Mutations to an antibody Fv against a fervidolysin-like prodomain

A leucine at the end of a β-strand marked the site on this target, the Fervidolysin-like N-terminal prodomain domain-containing protein from the Parcubacteria group. Two heavy-chain loops of the starting antibody Fv met over its side chain. All structures and changes in binding described here came from computation, and none was measured.

Target sequence: MEQAEFAPGTVIVMLKPDASNEEFKRYLGGDGLSIINYLSTLGTYLIRVPDGEEIRWVKIFGSRPNVRAASVTHRIGIV

Starting design: VH: QVQLVQSGAEVKKPGSSVKVSCKASGGSLNEYLVSWVRQAPGQGLEWMGGILPAFGVINYAQKFQGRVTITADESTSTAYMELSSLRSEDTAVYYCARSGDRRTGYALAVWGQGTTVTVSS VL: QSVLTQPPSVSEAPRQRVTISCSGSSSLDDDFVVNWYQQLPGKAPKLLIYYNNKRPSGVSDRFSGSKSGTSASLAISGLQSEDEADYYCAASDSSFLGLVFGGGTQLTVL

Predicted structure:
């Protein structure tokens, strides 16, 4: 693994304000992804993805109509 | 009804560091985005970085990468911003700000009162 | 890196309408969300408009926002002397948590 500035195997996904949590969760079930954490105050999920697929999943989530933003996790000292 | 209360004004010499605190009163920080924004005299607002404490996620503005450290302490509902290797151009008012509910998303709905940091020889 | 450009100042007479523009660089995504902040003299900023055109509770409907592509506008109708302030647009950059402010616009009510 390249020296990365993000936590391996995780992505963050923020839903649009009116997006359905249940619809988003249906997207996840078929792809072998799991939810690590959810903040209802931000409509934002921390998602477990396969190690090394973080950038790929950020692009996939970012293209979905119910997603406002997606990013890798930036943690100091995490490689 | 949450209030963000920041630490008091600081006078610093060039080359030193400053650490500003931001305490949530009547609410919490852990489940929210907390951002640090500064404003030099007569100038505009400048984002320095933000933290999502519940996820342990931090993002710094490129300009401040390597000089700024943002942390949060859940037990005291307090966020911190430390800026090192201070220069005179770091003289500014430093604000903390927190996100609101889901409708406002990552918009900075609640602001601290600001902390004046003066860097002079 | 993204840049948001605002006029440095605007002025208009009481009871009139003013618009404050906020133009993004061509590198901004059409999906950028723009927020507006009001900063009264000597005070901390206050959230005025979120998600392009929505008002927080307690913000007068004299304030309205709009966005088209990478350009946004704040409109203030029925201008009052207490509207004299600095106004900032802000947008998230391509990764969330990142934030870019416009240079700010000083509004004078003459």
């Amino acid at each position: 693994m390249e020296q990365a500035e993000f936590a391996p195997g995780t992505v963050i996904v923020m839903l649009k304000p009116d997006a359905s949590n249940e619809e988003f969760k249906r997207y996840l079930g078929g792809d072998g992804l799991s939810i690590i954490n959810y903040l209802s105050t931000l409509g934002t999920y921390l998602i477990r993805v396969p190690d090394g697929e973080e950038i790929r999943w950020v692009k996939i989530f970012g293209s979905r109509p119910n997603v406002r933003a997606a990013s890798v996790t930036h943690r100091i000292g995490i490689v | 009804q949450v209030q963000l209360v920041q630490s008091g004004a600081e006078v610093k010499k060039p080359g030193s560091s400053v650490k500003v605190s931001c305490k949530a009163s009547g609410g919490s920080l852990n489940e929210y985005l907390v951002s640090w924004v500064r404003q030099a005299p007569g100038q505009g607002l400048e984002w320095m970085g933000g933290i999502l404490p519940a996820f342990g996620v931090i993002n710094y503005a490129q300009k401040f990468q390597g000089r700024v450290t943002i942390t949060a302490d859940e037990s005291t509902s307090t966020a911190y911003m430390e800026l090192s290797s201070l220069r005179s151009e770091d003289t500014a008012v430093y604000y903390c700000a927190r996100s609101g509910d889901r409708r406002t998303g990552y918009a900075l709905a609640v602001w601290g009162q600001g902390t004046t940091v003066t860097v002079s020889s | 890196q993204s840049v948001l450009t605002q006029p440095p100042s605007v002025s208009e007479a009481p009871r009139q309408r003013v618009t404050i523009s906020c133009s993004g660089s061509s590198s901004l995504d059409d999906d950028f969300v723009v927020n507006w902040y009001q900063q009264l003299p000597g005070k901390a900023p206050k959230l005025l408009i979120y998600y392009n055109n929505k008002r927080p509770s307690g913000v007068s409907d004299r304030f309205s926002g709009s966005k088209s592509g990478t350009s946004a506008s704040l409109a203030i109708s029925g201008l009052q002397s207490e509207d004299e302030a600095d106004y900032y647009c802000a947008a998230s950059d391509s990764s969330f948590l990142g934030l870019v402010f416009g240079g700010g616009t000083q509004l004078t009510v003459l």

Binder residues carry HC or LC for the heavy or light chain, and unprefixed residues belong to the target. Numbering runs sequentially along each chain, without an antibody scheme. Each round was built on, and compared with, the reference, meaning the best design so far.

Round 1. HC I58Y/LC F96Y left predicted binding about the same. In CDR-H2, HC Y58 lay against R75 and formed a backbone hydrogen bond with it. In CDR-L3, LC Y96 kept the phenylalanine's contact with I12 but gave up A69, A70 and S71. Gain and loss may have cancelled, and the starting design remained the reference.

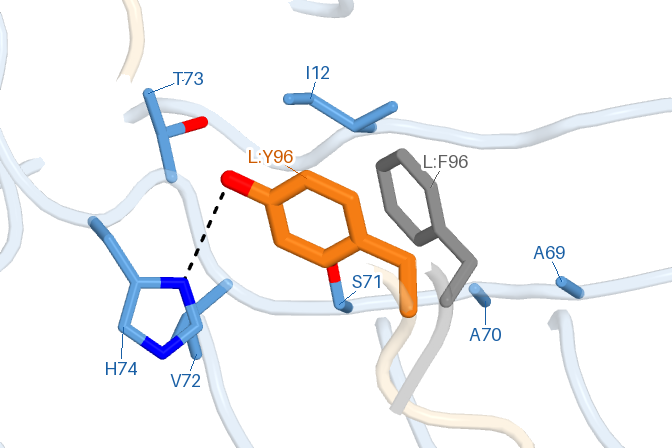
LC F96Y is shown with the old side chain in gray, the new one in orange, and target residues including I12, A69, A70 and S71 in blue. The close-ups each come from a single predicted structure, whose polar contacts are dashed; the text goes by what most predictions agree on, which may be fewer bonds.

Round 2. LC Y51S/S95T made no clear difference in silico and was dropped. In CDR-L2, LC S51 hydrogen-bonded to R68, against which the tyrosine had rested, so a polar contact may have stood in for the ring. LC T95 only grazed S71, as the serine had.

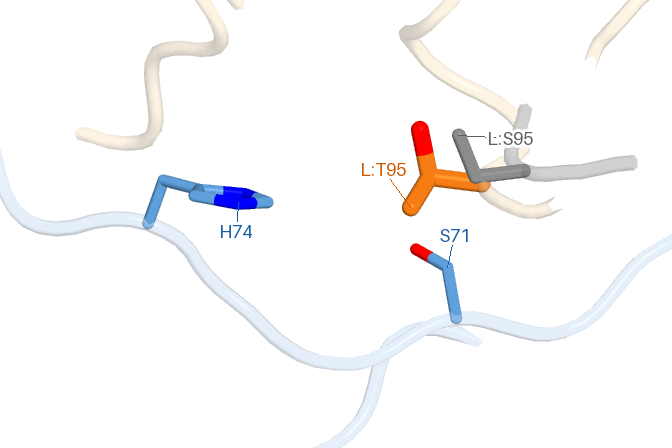
LC S95T is shown beside target S71 and H74.

Round 3. HC Y32N/G56Q was predicted to boost binding and became the reference. In CDR-H1, the smaller HC N32 largely released T41, while neighbouring HC E31 now hydrogen-bonded to T41 through its side chain instead of its backbone. In CDR-H2, HC Q56 exchanged the glycine's backbone bond to R75 for packing against I76. Either change could have supplied the gain.

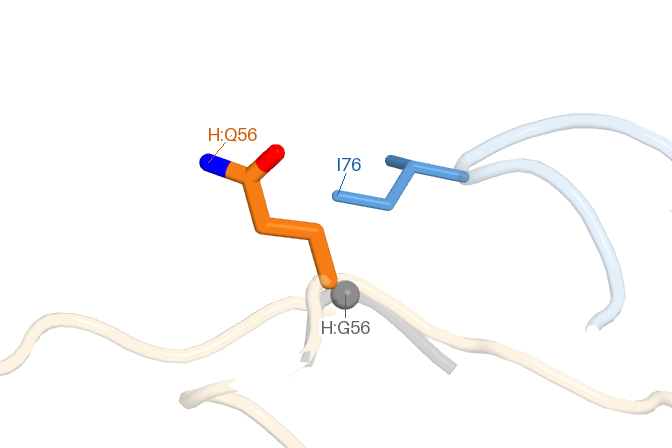
HC G56Q is shown with target I76.

Round 4. HC R102Y/G105W was expected to be a far weaker binder and was discarded. In CDR-H3, HC R102 had touched P17 and L42 and hydrogen-bonded to Y38, S40, T41 and R68. Of those bonds, tyrosine kept only the backbone link to T41. HC W105 reached M14 and R68, but the pose shifted. The lost polar network, the added bulk or both probably did the damage.

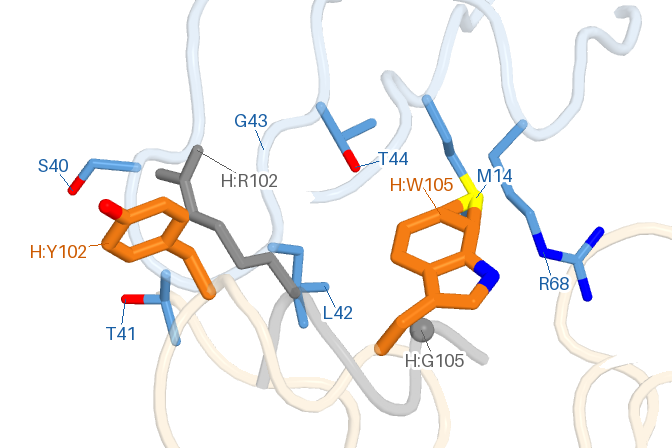
HC R102Y/G105W is shown among target M14, S40 to T44, and R68.

Round 5. HC F55I/LC S95T greatly underperformed the reference in silico. The CDR-H2 ring of HC F55 had covered I12, N37, L39, T44, Y45 and L46, whereas isoleucine fell short of T44 and Y45. Since LC S95T had been tolerated in round 2, the missing ring was the likelier cause. Hydrophobicity alone seemed insufficient for this broad patch.

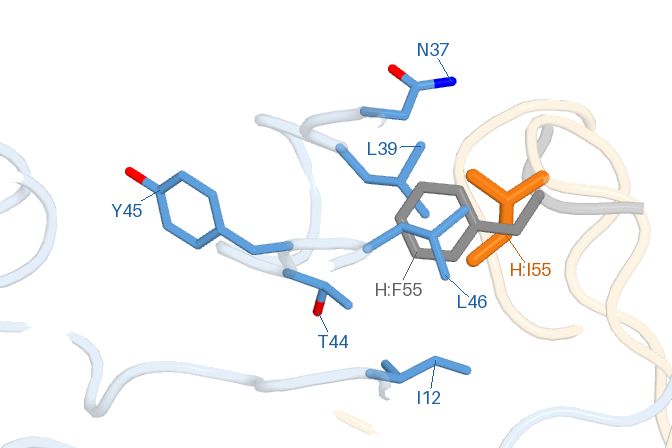
HC F55I is shown against target I12, N37, L39 and T44 to L46.

Round 6. LC Y50R/S94T was less likely to bind, by the model, and was not kept. The framework residue LC Y50 had brushed R68, but arginine found no lasting partner, and LC T94 stayed peripheral. HC R102 and HC R103 both lost backbone bonds to R68. A new positive charge near that target arginine may have unsettled it.

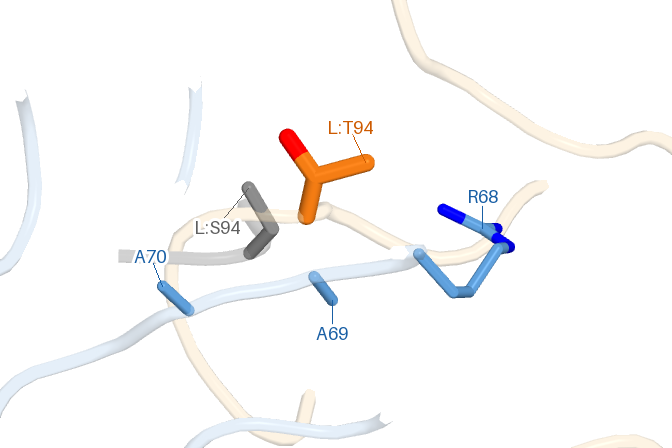
LC S94T is shown near target R68, A69 and A70.

Round 7. With HC G100Y/LC Y51W, computed binding hardly moved, and the reference stood. HC Y100 in CDR-H3 merely skimmed T41, and LC W51 leaned on R68 just as tyrosine had. The larger side chains were accommodated without finding new partners.

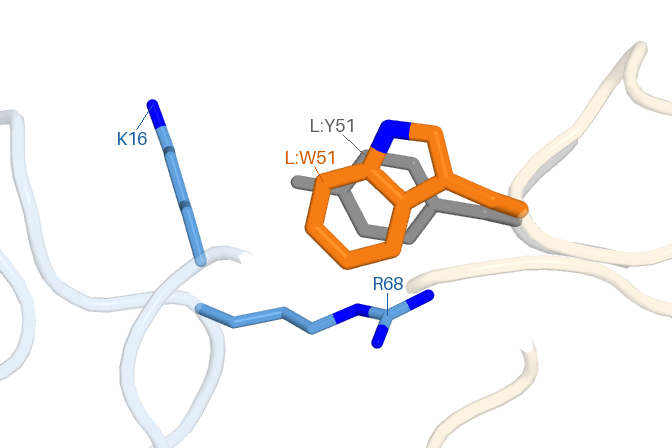
LC Y51W is shown with target K16 and R68.

Round 8. HC N32G/S99G was predicted to diminish binding sharply and was set aside. Neither original residue had more than a glancing contact around L42, yet HC E31 lost both its packing against L39 and its bond to T41. Two glycines may have loosened CDR-H1 and CDR-H3, since residues can support a loop while scarcely meeting the target.

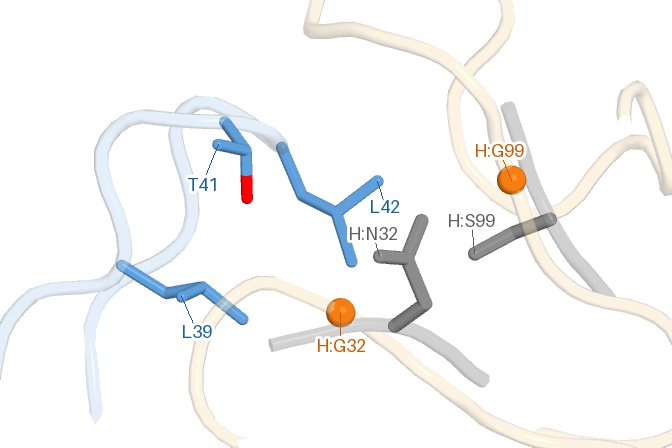
HC N32G/S99G is shown beside target L39, T41 and L42.

Round 9. HC F55I/V57K was far less likely to bind than the reference, by the model. HC I55 retained only I12 and L46 from the ring's patch. HC V57 had sat against I12 and T73, which lysine only brushed. Both mutations thinned the hydrophobic cover, so the lysine's share of the loss was unclear.

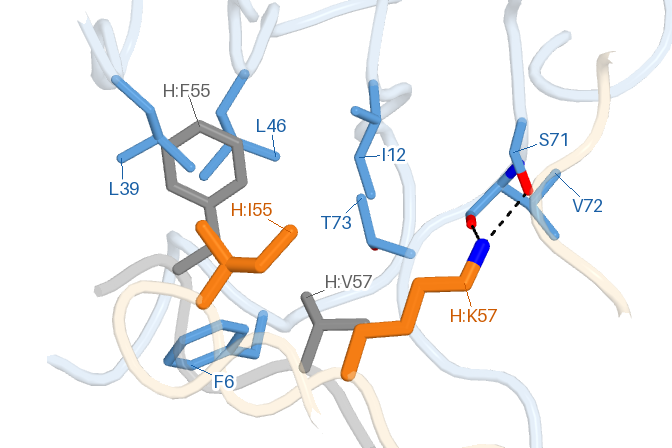
HC F55I/V57K is shown with target residues including I12, L39, L46 and T73.

Round 10. HC L52M/LC S95W outperformed the reference in silico and replaced it. LC S95 had hardly reached A70 and S71, whereas tryptophan lay against I55, V58 and K59 on the target's helix and formed a backbone hydrogen bond with V72. HC M52 in CDR-H2 held L39 more loosely than leucine had. An indole suits such aliphatic surface and was the plausible source of the gain, although it was never tested alone.

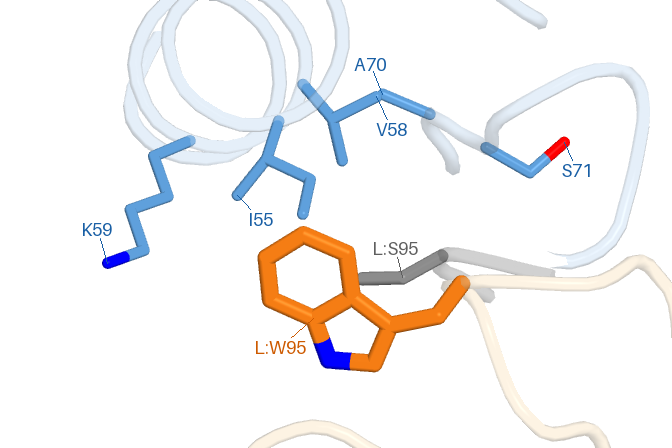
LC S95W is shown with target I55, V58, K59, A70 and S71.

Round 11. HC L33F/LC F96L was expected to bind about as well as the reference and was not adopted. HC F33, like the leucine, stayed at the fringe of L42. LC F96 by now rested on V72 and H74, and leucine kept only V72, suggesting that the H74 contact mattered little.

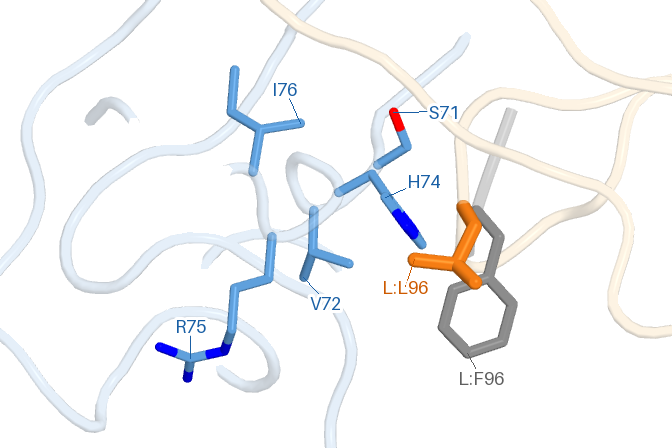
LC F96L is shown near target S71, V72 and H74 to I76.

Round 12. HC V57S/Y106N underperformed in silico and was dropped. HC S57 traded packing against I12 and T73 for a hydrogen bond to the H74 backbone, while HC N106 in CDR-H3 lost most of the tyrosine's contact with M14. The binder also shifted. Small polar residues probably covered these nonpolar side chains poorly, though the two effects could not be separated.

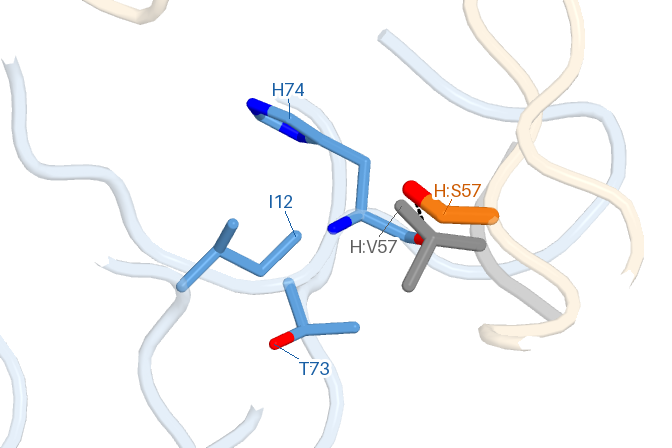
HC V57S is shown beside target I12, T73 and H74.

Round 13. HC M52V/F55V was expected to be a much weaker binder than the reference. HC V52 gained packing against L42, but HC V55 held only L39 and L46. The pose moved, HC V57 left I12, and HC A54 lost its backbone bond to N37. Shrinking HC F55 again seemed the main cost.

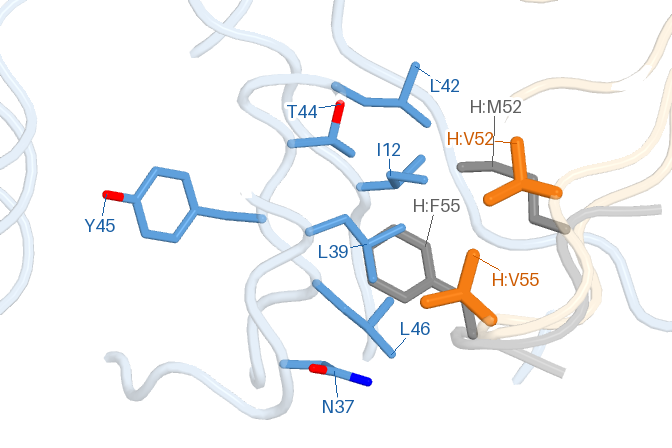
HC M52V/F55V is shown among target I12, N37, L39, L42 and T44 to L46.

Round 14. HC I58Y/S99V was predicted to diminish binding greatly and was discarded. HC Y58 engaged H74, R75 and I76, where isoleucine had no stable contact, and HC V99 pressed on L42. However, the binder shifted and lost hydrogen bonds to N37, Y38 and T41. Because HC I58Y had been tolerated in round 1, crowding by the valine was the likelier explanation.

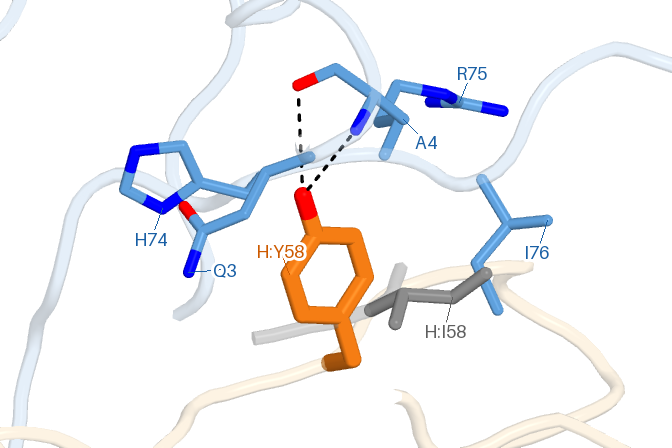
HC I58Y is shown with target Q3, A4 and H74 to I76.

Round 15. LC F96I/L99M roughly matched the reference in silico and did not replace it. LC I96 only skimmed S71 and V72, giving up the ring's packing, and neither LC L99 nor LC M99 touched the target consistently. The ring of LC F96 again appeared dispensable.

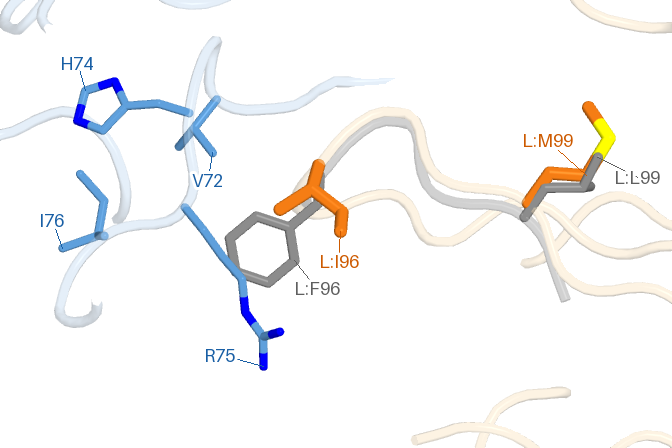
LC F96I/L99M is shown near target V72 and H74 to I76.

Round 16. HC S99E/LC F96N was much less likely to bind, by the model, and was rejected. The variant could not be placed reliably on the target, so no new contacts could explain the result. Given the tolerance seen at LC F96, a larger, charged residue near hydrophobic L42 made HC S99E the main suspect.

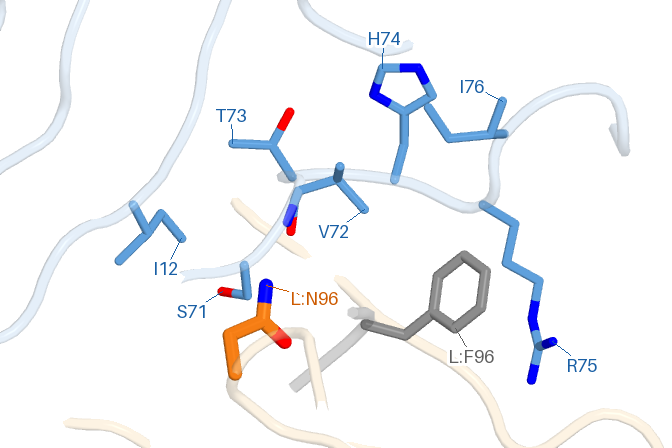
LC F96N is shown with the variant laid onto the earlier design's pose, beside target I12 and S71 to I76.

Round 17. After HC D101N/LC F96E, predicted binding was essentially unchanged, and the reference stayed. HC N101 brushed T41 and L42 as the aspartate had, while LC E96 let go of V72 and H74. Tolerance of even a charge there strengthened the case against HC S99E in round 16.

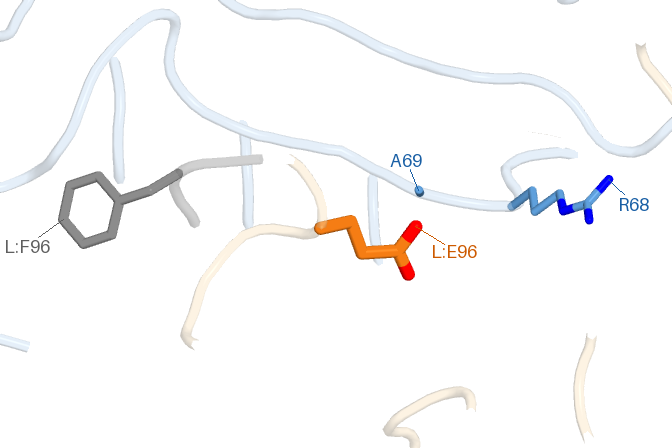
LC F96E is shown with the old binder laid onto the new pose, near target R68 and A69.

Round 18. HC L33D/M52F underperformed by a wide margin in silico and was not kept. HC F52 packed against L39, L42 and T44, where methionine had made only light contacts, but the pose changed. HC A54 lost N37 and L39, and HC R102 lost its bond to Y38. The ring may have displaced CDR-H2, or the charge of HC D33 may have been poorly suited near L42.

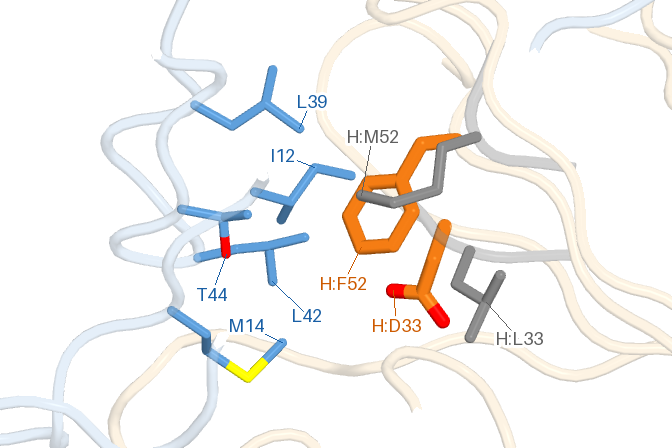
HC L33D/M52F is shown among target I12, M14, L39, L42 and T44.

The best design was that of round 10, carrying HC Y32N/L52M/G56Q and LC S95W. It was expected to be a far stronger binder than the starting Fv, and its interface was modelled with confidence.

Final design: VH: QVQLVQSGAEVKKPGSSVKVSCKASGGSLNENLVSWVRQAPGQGLEWMGGIMPAFQVINYAQKFQGRVTITADESTSTAYMELSSLRSEDTAVYYCARSGDRRTGYALAVWGQGTTVTVSS VL: QSVLTQPPSVSEAPRQRVTISCSGSSSLDDDFVVNWYQQLPGKAPKLLIYYNNKRPSGVSDRFSGSKSGTSASLAISGLQSEDEADYYCAASDSWFLGLVFGGGTQLTVL

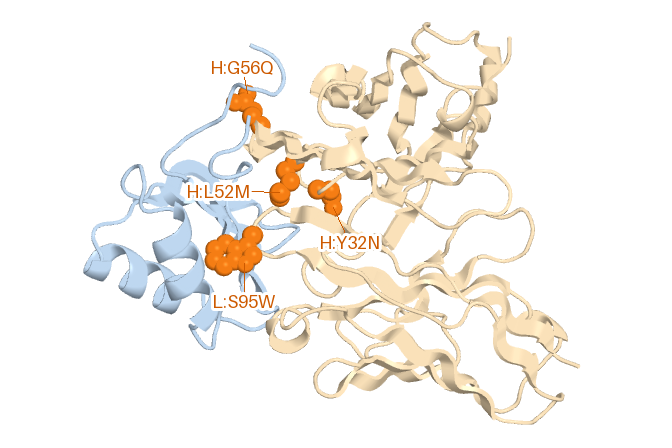
The whole final complex is shown with the target in pale blue, the binder in pale orange, and side chains that differ from the start as orange spheres.

The predictions favored an aromatic ring at HC 55, spread over the target's strands at I12, L39 and T44 to L46. Beside it they favored hydrophobic cover from HC V57 on I12 and HC Y106 on M14. Hydrogen bonds from HC E31 and HC R102 held the target's Y38 to T41 stretch, and a large aromatic at LC 95 extended the interface onto the helix. LC 51 and LC 96 accepted varied side chains.

Because mutations came in pairs, these preferences remained inferences. The predictions argued against smaller aliphatic residues at HC 55 and against replacing the serine at HC 99. With less certainty, they disfavored bulk at HC 52 or HC 105, glycine at HC 32, and new charges at HC 33, HC 57 or LC 50. Added contacts did not pay when they came with a shifted pose and the loss of existing hydrogen bonds.